# Building a minibinder for a bacterial DUF2750 protein

A tryptophan sits in a loop of this target, a bacterial DUF2750 domain-containing protein, beside a strand whose edge is open to backbone hydrogen bonds. The starting design, a 63-residue minibinder, reached both. Every structure and binding outcome here came from computation, with nothing measured.

Target sequence: MADTSKKIENILKMSEDERYDYFIRKVADFEEIWGLSDNGWALLGDNAGNQILPLWPEKEFAELCAIDQWKGYKPEVIQLDNFIEKWIPGMLNDKTLINVFLIPNGKGIVISPDDLNSDLQEELEQYE

Starting binder: MTEEEIKELAFKFLKRLAKYFPGLLDEDGEVIEDDENLEIRYINNFFIFRFGDRKVVIRPIDN

Folding the sequences together gives this model.
Amino acid sequence: MADTSKKIENILKMSEDERYDYFIRKVADFEEIWGLSDNGWALLGDNAGNQILPLWPEKEFAELCAIDQWKGYKPEVIQLDNFIEKWIPGMLNDKTLINVFLIPNGKGIVISPDDLNSDLQEELEQYE
Amino acid sequence: MTEEEIKELAFKFLKRLAKYFPGLLDEDGEVIEDDENLEIRYINNFFIFRFGDRKVVIRPIDN
């Protein structure tokens, strides 16, 4: 509990770029990605109408964003191999983008599934 | 955003939601706006789309 609160404080001080790097490292290490769901995934959208899927590296960070109209949403895990094999192709087909590591009063980097996958693959090579 | 901008953006999102909302689009690929099963709400900077028993919530962002 105390370690979780300190970890959250440190994350909230990070820039978007620092949270992106953290996401890549943690996802490659733990092989889990988290979203928020309540019989359907929480989504963002841009001014062109593009859907953007927010994703988090750990359950507790997704839970931080379960506020306002996402209140009652629950963190749901996506296994990394399933993400790469099924989600990436599906999101490319749907022209869905990814928001990496959103926080309550901040922004996450928005990136294409291809570019995220490329960065994840590069990080995974370090574990070989 | 103005009310007109909100409506325009809502319909951009709705067109992308067709696969989650079976029956949302007519034969020409246009949203059936007066369908009694369709509800669109904008509250606290979230769009809430309901079609029948399905719901999608989208938070708009600036890139």

The binder's third strand paired with target L43 and G45, while its sheet lay against target Q69 and that tryptophan, W70. Its helix covered target N47 to N50 and reached D94. A script chose the mutations, applying each set to the best design so far, the incumbent. All mutated positions are the binder's.

## F13→Y, Y20→W, F46→L

F13 rested on target G45 and G49, Y20 grazed Q51 and D94, and F46 lay against D68, Q69 and W70. With these mutations, the modelled interaction got far weaker. No reliable pose emerged, so the cause was unclear, though leucine may have been a poor substitute for a ring beside W70.

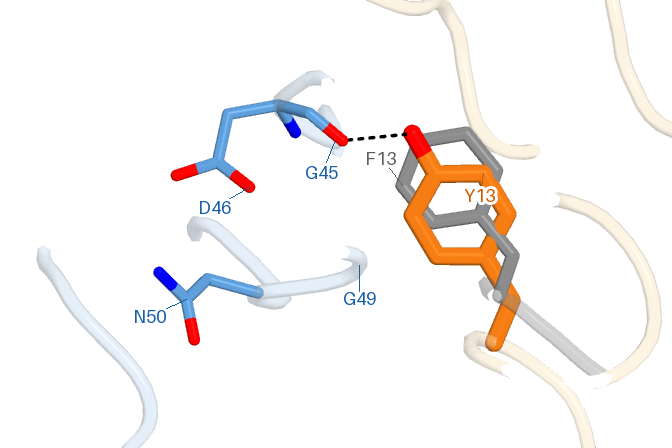
F13→Y near target G45 and G49, with the old side chain gray, the new one orange and target residues blue. The close-ups each come from a single predicted structure, whose polar contacts are dashed; the text counts only contacts that most of the models share.

## F13→L, R59→K, P60→V

F13 covered the two target glycines. R59 bonded through its backbone to target L43 and G45 and leaned on L44 and W70, while P60 brushed G45. This design was predicted to bind better and became the incumbent.

L13 touched only G49, K59 kept the arginine's contacts, and V60 grazed G45 and N47. Valine suits a strand better than proline, which may have helped, though the binder's helix lost hydrogen bonds to target N47 and N50.

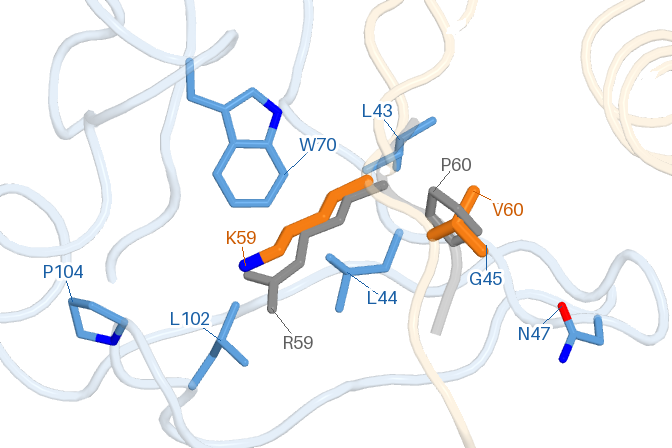
R59→K and P60→V beside target L43, L44, G45 and W70.

## L13→I, K59→R, I61→M

L13 touched target G49, and K59 lay along the paired strand. I61 nestled against target L44 and I52, with a backbone bond to G45. Computed binding dropped sharply. I13 and R59 kept their predecessors' contacts, but M61 lost I52, suggesting that flexible methionine filled this hydrophobic spot less well.

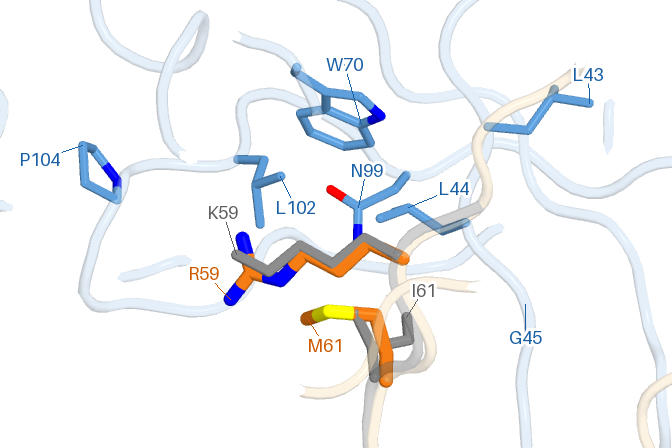
K59→R and I61→M near target L44, G45 and W70.

## L9→Y, V57→W, I61→V

L9 met target N47, V57 paired with L43 and touched Q69, W70 and Y73, and I61 contacted L44 and I52. The design was predicted to bind much worse. It had no dependable pose; tryptophan may have been too bulky beside the target's own aromatic rings.

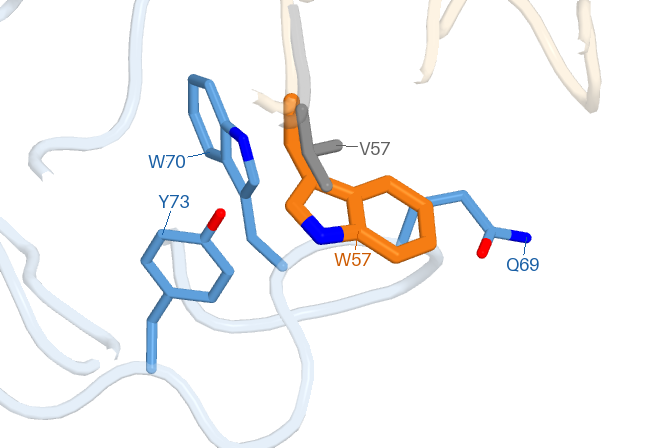
V57→W facing target Q69, W70 and Y73.

## L9→I, L13→G, I61→L, D62→L

L9 and L13 sat on target N47 and G49, I61 sat on L44 and I52, and D62 skimmed N47. Here the modelled interaction weakened greatly, leaving no convincing pose. Glycine tends to destabilize helices, one possible cause among the four mutations.

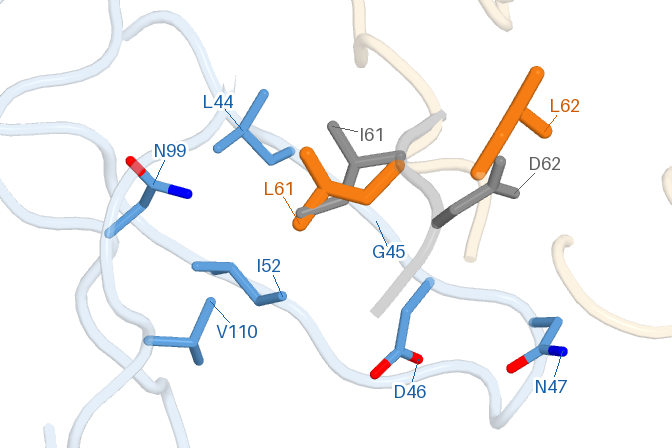
I61→L and D62→L near target L44, N47 and I52.

## K19→T, K59→A, V60→I

K19 formed a salt bridge with target D94, K59 leaned on L44 and W70, and V60 grazed G45 and N47. Computed binding went down steeply. I60 settled against G45, but T19 had no lasting target contact, and A59 lost L44 while keeping its backbone bonds. Shortening either lysine could have contributed.

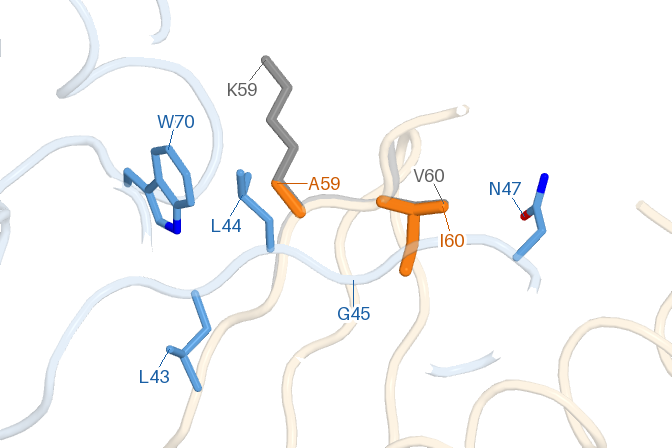
K59→A and V60→I beside target L44, G45 and W70.

## R16→A, R41→E, F46→Y, I58→V

R16 hydrogen-bonded to the backbone of target D94 and K95, while R41 had no regular partner. F46 lay on target D68, Q69 and W70, and I58 on L43 and L44. The modelled interaction got stronger, making this the new incumbent.

Y46 and V58 kept the same partners, and E41 stayed out of contact. A16 now touched target Q51 and formed a backbone hydrogen bond to it, and binder L17 also reached Q51. Removing the long arginine perhaps let the helix settle there, although no mutation was tested alone.

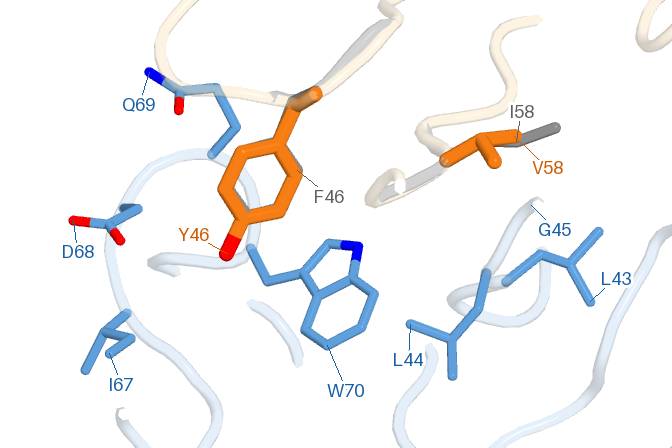
F46→Y and I58→V with target L43, L44, D68, Q69 and W70.

## K12→S, L17→Q, I43→H, V56→M

K12 skimmed target N47 to G49, L17 touched Q51, I43 touched Q69, and V56 brushed L43. The resulting design was predicted to bind far worse. Without a trustworthy pose, contacts could not explain why, though making L17 polar may have disturbed the helix's packing.

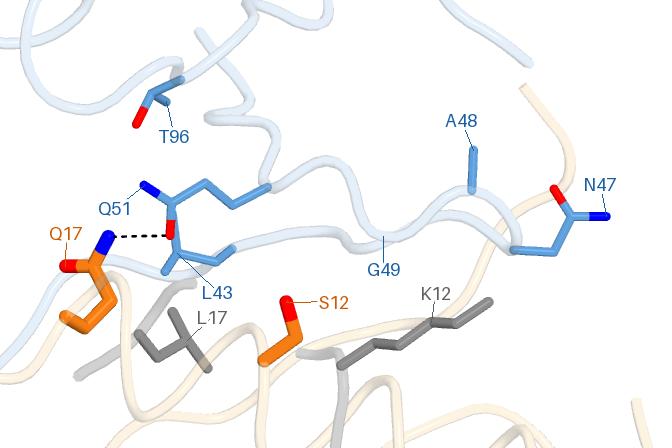
L17→Q and K12→S near target N47, G49 and Q51.

## L13→G, K59→S, I61→L

L13 covered target G49, K59 lay on L44 and W70, and I61 met L44, D46 and I52. Computed binding fell a long way, and the pose was uncertain. Glycine and serine both removed packing surface, a plausible cost.

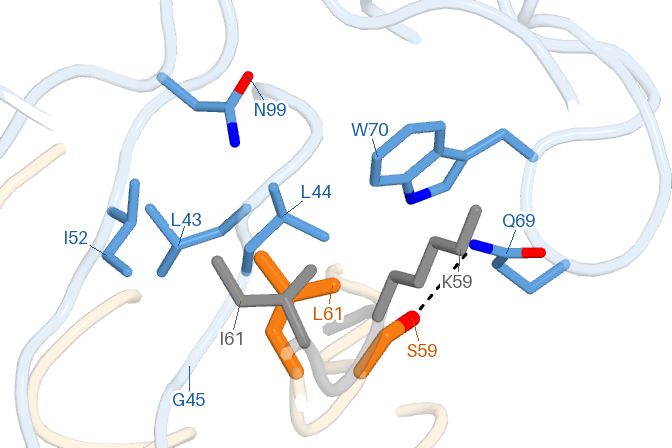
I61→L and K59→S near target L44, I52 and W70.

## L9→I, L17→F, V60→I, I61→M

L9 touched target N47, L17 touched Q51, V60 grazed G45, and I61 contacted L44, D46 and I52. The modelled interaction became much weaker. F17 added target L43 and I60 pressed on G45, but M61 lacked D46 and I52, and binder A16 lost its bond to Q51. The larger side chains may have displaced a closer fit.

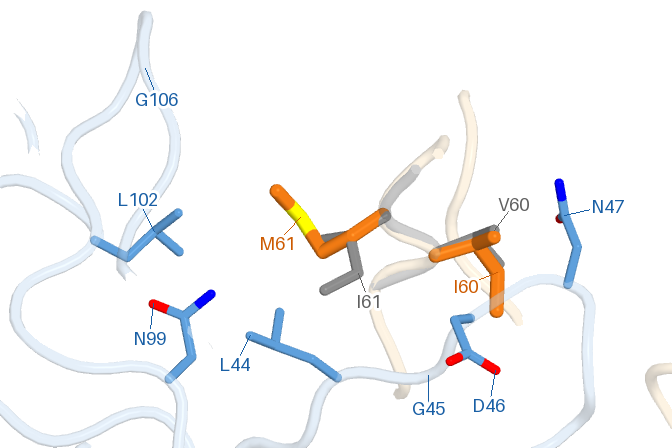
I61→M and V60→I beside target L44, G45 and D46.

## A16→I, K19→R, V57→P

A16 bonded to target Q51, K19 paired with D94, and V57 made a backbone bond to L43. This combination was predicted to bind substantially worse. R19 kept the salt bridge, but I16 lost the Q51 bond and P57 lost the L43 bond. Proline has no backbone NH to donate, so it probably disrupted the strand pairing.

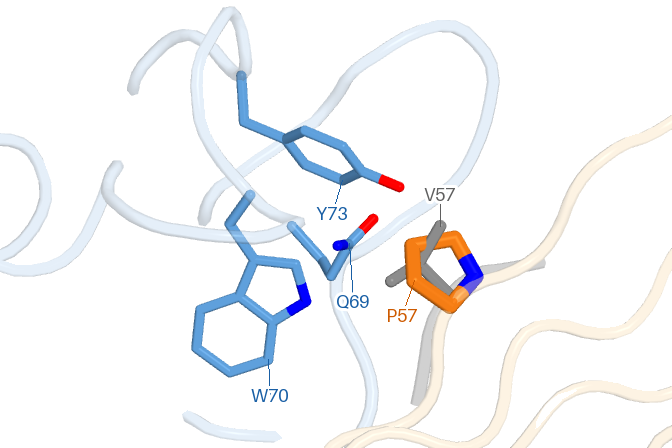
V57→P next to target Q69, W70 and Y73.

## L9→Y, Y46→F, V58→P, V60→A

L9 met target N47, Y46 covered D68 to W70, V58 rested on L43 and L44, and V60 brushed G45. Computed binding plunged. No credible pose was found, and another proline in the pairing strand was a likely suspect.

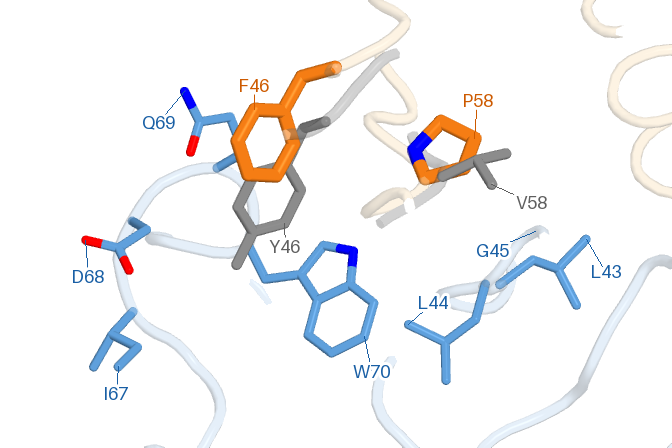
Y46→F and V58→P near target L43, L44, Q69 and W70.

## L17→F, K19→P, I61→D

L17 touched target Q51, K19 bridged to D94, and I61 sat among L44, D46 and I52. The modelled interaction was far weaker. F17 reached target L43, and D61 bonded to N99 but gave up D46 and I52. The salt bridge vanished, as did binder A16's bond to Q51 and V57's to L43. Proline in the helix and charge against a hydrophobic patch were both plausible causes.

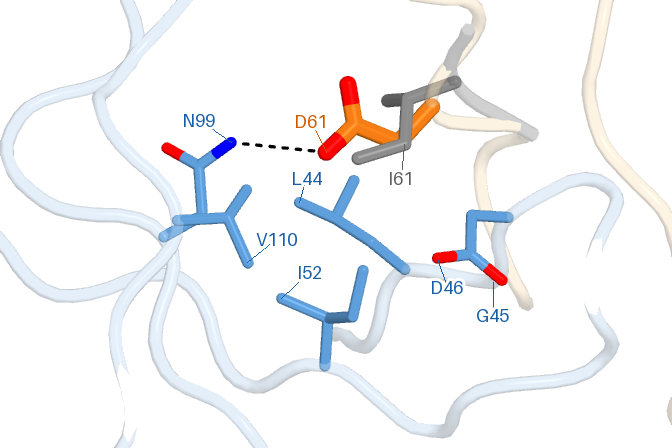
I61→D among target L44, D46, I52 and N99.

## L13→F, I43→E, Y46→H, V58→I

L13 touched target G49, I43 touched Q69, Y46 spanned D68 to W70, and V58 lay on L43 and L44. The prediction was for much worse binding. F13 regained G45 and I58 kept its partners, but E43 only grazed Q69. H46 hydrogen-bonded to Q69 while losing D68 and W70, suggesting that a polar bond could not replace the larger ring's coverage.

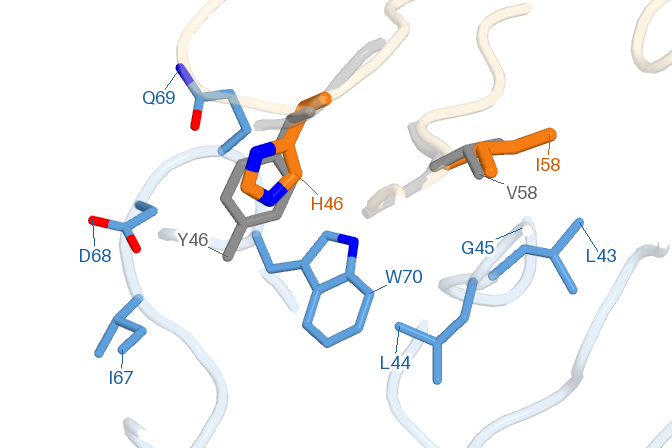
Y46→H and V58→I with target L43, L44, Q69 and W70.

## L17→I, I43→V, V57→A

L17 rested on target Q51 and I43 on Q69, while V57 paired with L43 and touched Q69, W70 and Y73. Computed binding stayed about level, and the incumbent remained.

I17 and V43 kept their contacts. A57 lost valine's packing but retained the L43 bond and added a backbone bond to W70, while binder N44 bonded to Q69. Position 57's backbone seemed to matter more than its side chain.

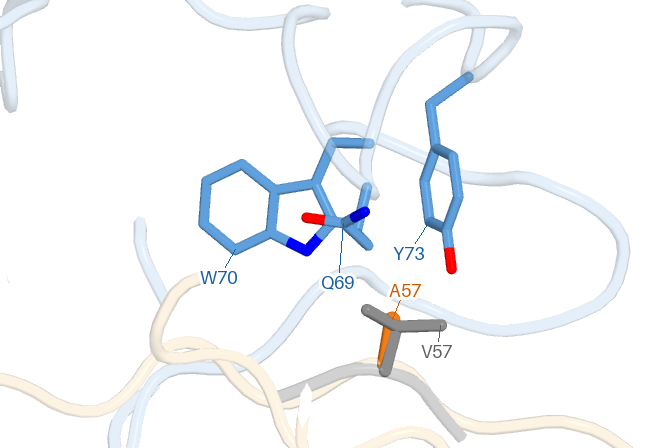
V57→A facing target Q69, W70 and Y73.

## K19→D, I43→D, N44→D, I61→Q

K19 bridged to target D94, I43 and N44 lay by Q69, and I61 touched L44, D46 and I52. The design was predicted to bind worse. D43 bonded to target Q69 and Q61 to N99, but Q61 lost its packing. D19 sat near target D94 and D44 near target D68, where like charges probably repelled.

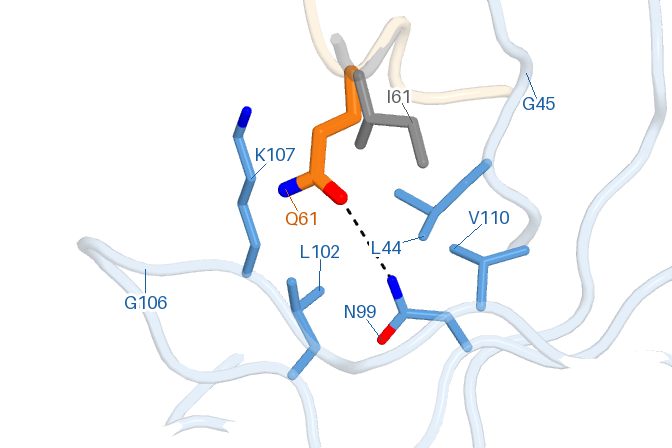
I61→Q near target L44, G45 and N99.

## I43→V, Y46→F, K59→L

I43 touched target Q69, Y46 covered D68 to W70, and K59 lay on L44 and W70. The modelled interaction was essentially unchanged, so the incumbent stood. All three replacements kept their partners, and binder N44 gained a bond to Q69. Neither tyrosine's hydroxyl nor lysine's charge appeared essential.

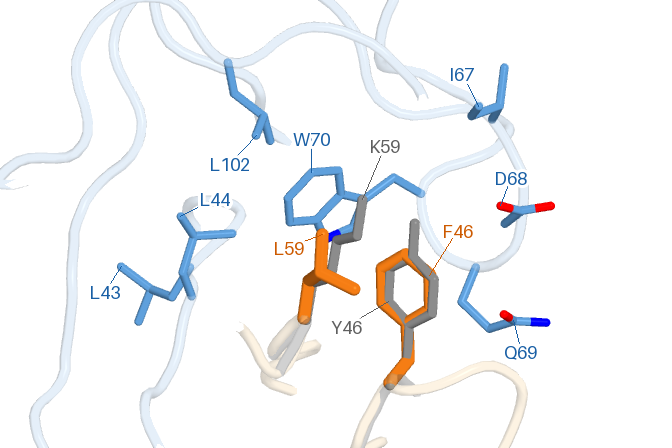
K59→L and Y46→F beside target L44, Q69 and W70.

## What this target wants

The best design carried F13→L, R59→K and P60→V, followed by R16→A, R41→E, F46→Y and I58→V. It was predicted to bind better than the start, with a confidently modelled interface.

Final binder: MTEEEIKELAFKLLKALAKYFPGLLDEDGEVIEDDENLEIEYINNYFIFRFGDRKVVVKVIDN

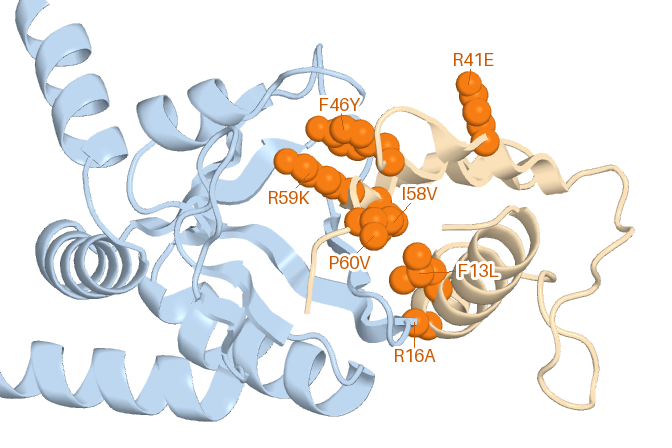
The final complex, with the target pale blue, the binder pale orange and side chains that differ from the start as orange spheres.

Mutations always came in groups, so these preferences are inferences. The predictions favored an unbroken binder strand, with the backbones of positions 57, 59 and 61 bonded to target L43 and G45. Valine or alanine suited 57, and lysine or leucine gave 59 enough length to reach target L44 and W70. Isoleucine was favored at 61, against target L44 and I52; every design replacing it was predicted to bind worse.

Around target Q69 and W70, the predictions favored tyrosine or phenylalanine at binder position 46 and isoleucine or valine at 43. On the helix, they favored leucine at 13, a small residue at 16 and an aliphatic one at 17 against target Q51, and lysine at 19 opposite target D94. They disfavored proline at 19, 57 or 58, glycine at 13, great bulk at 57, and acidic side chains facing target D68 or D94.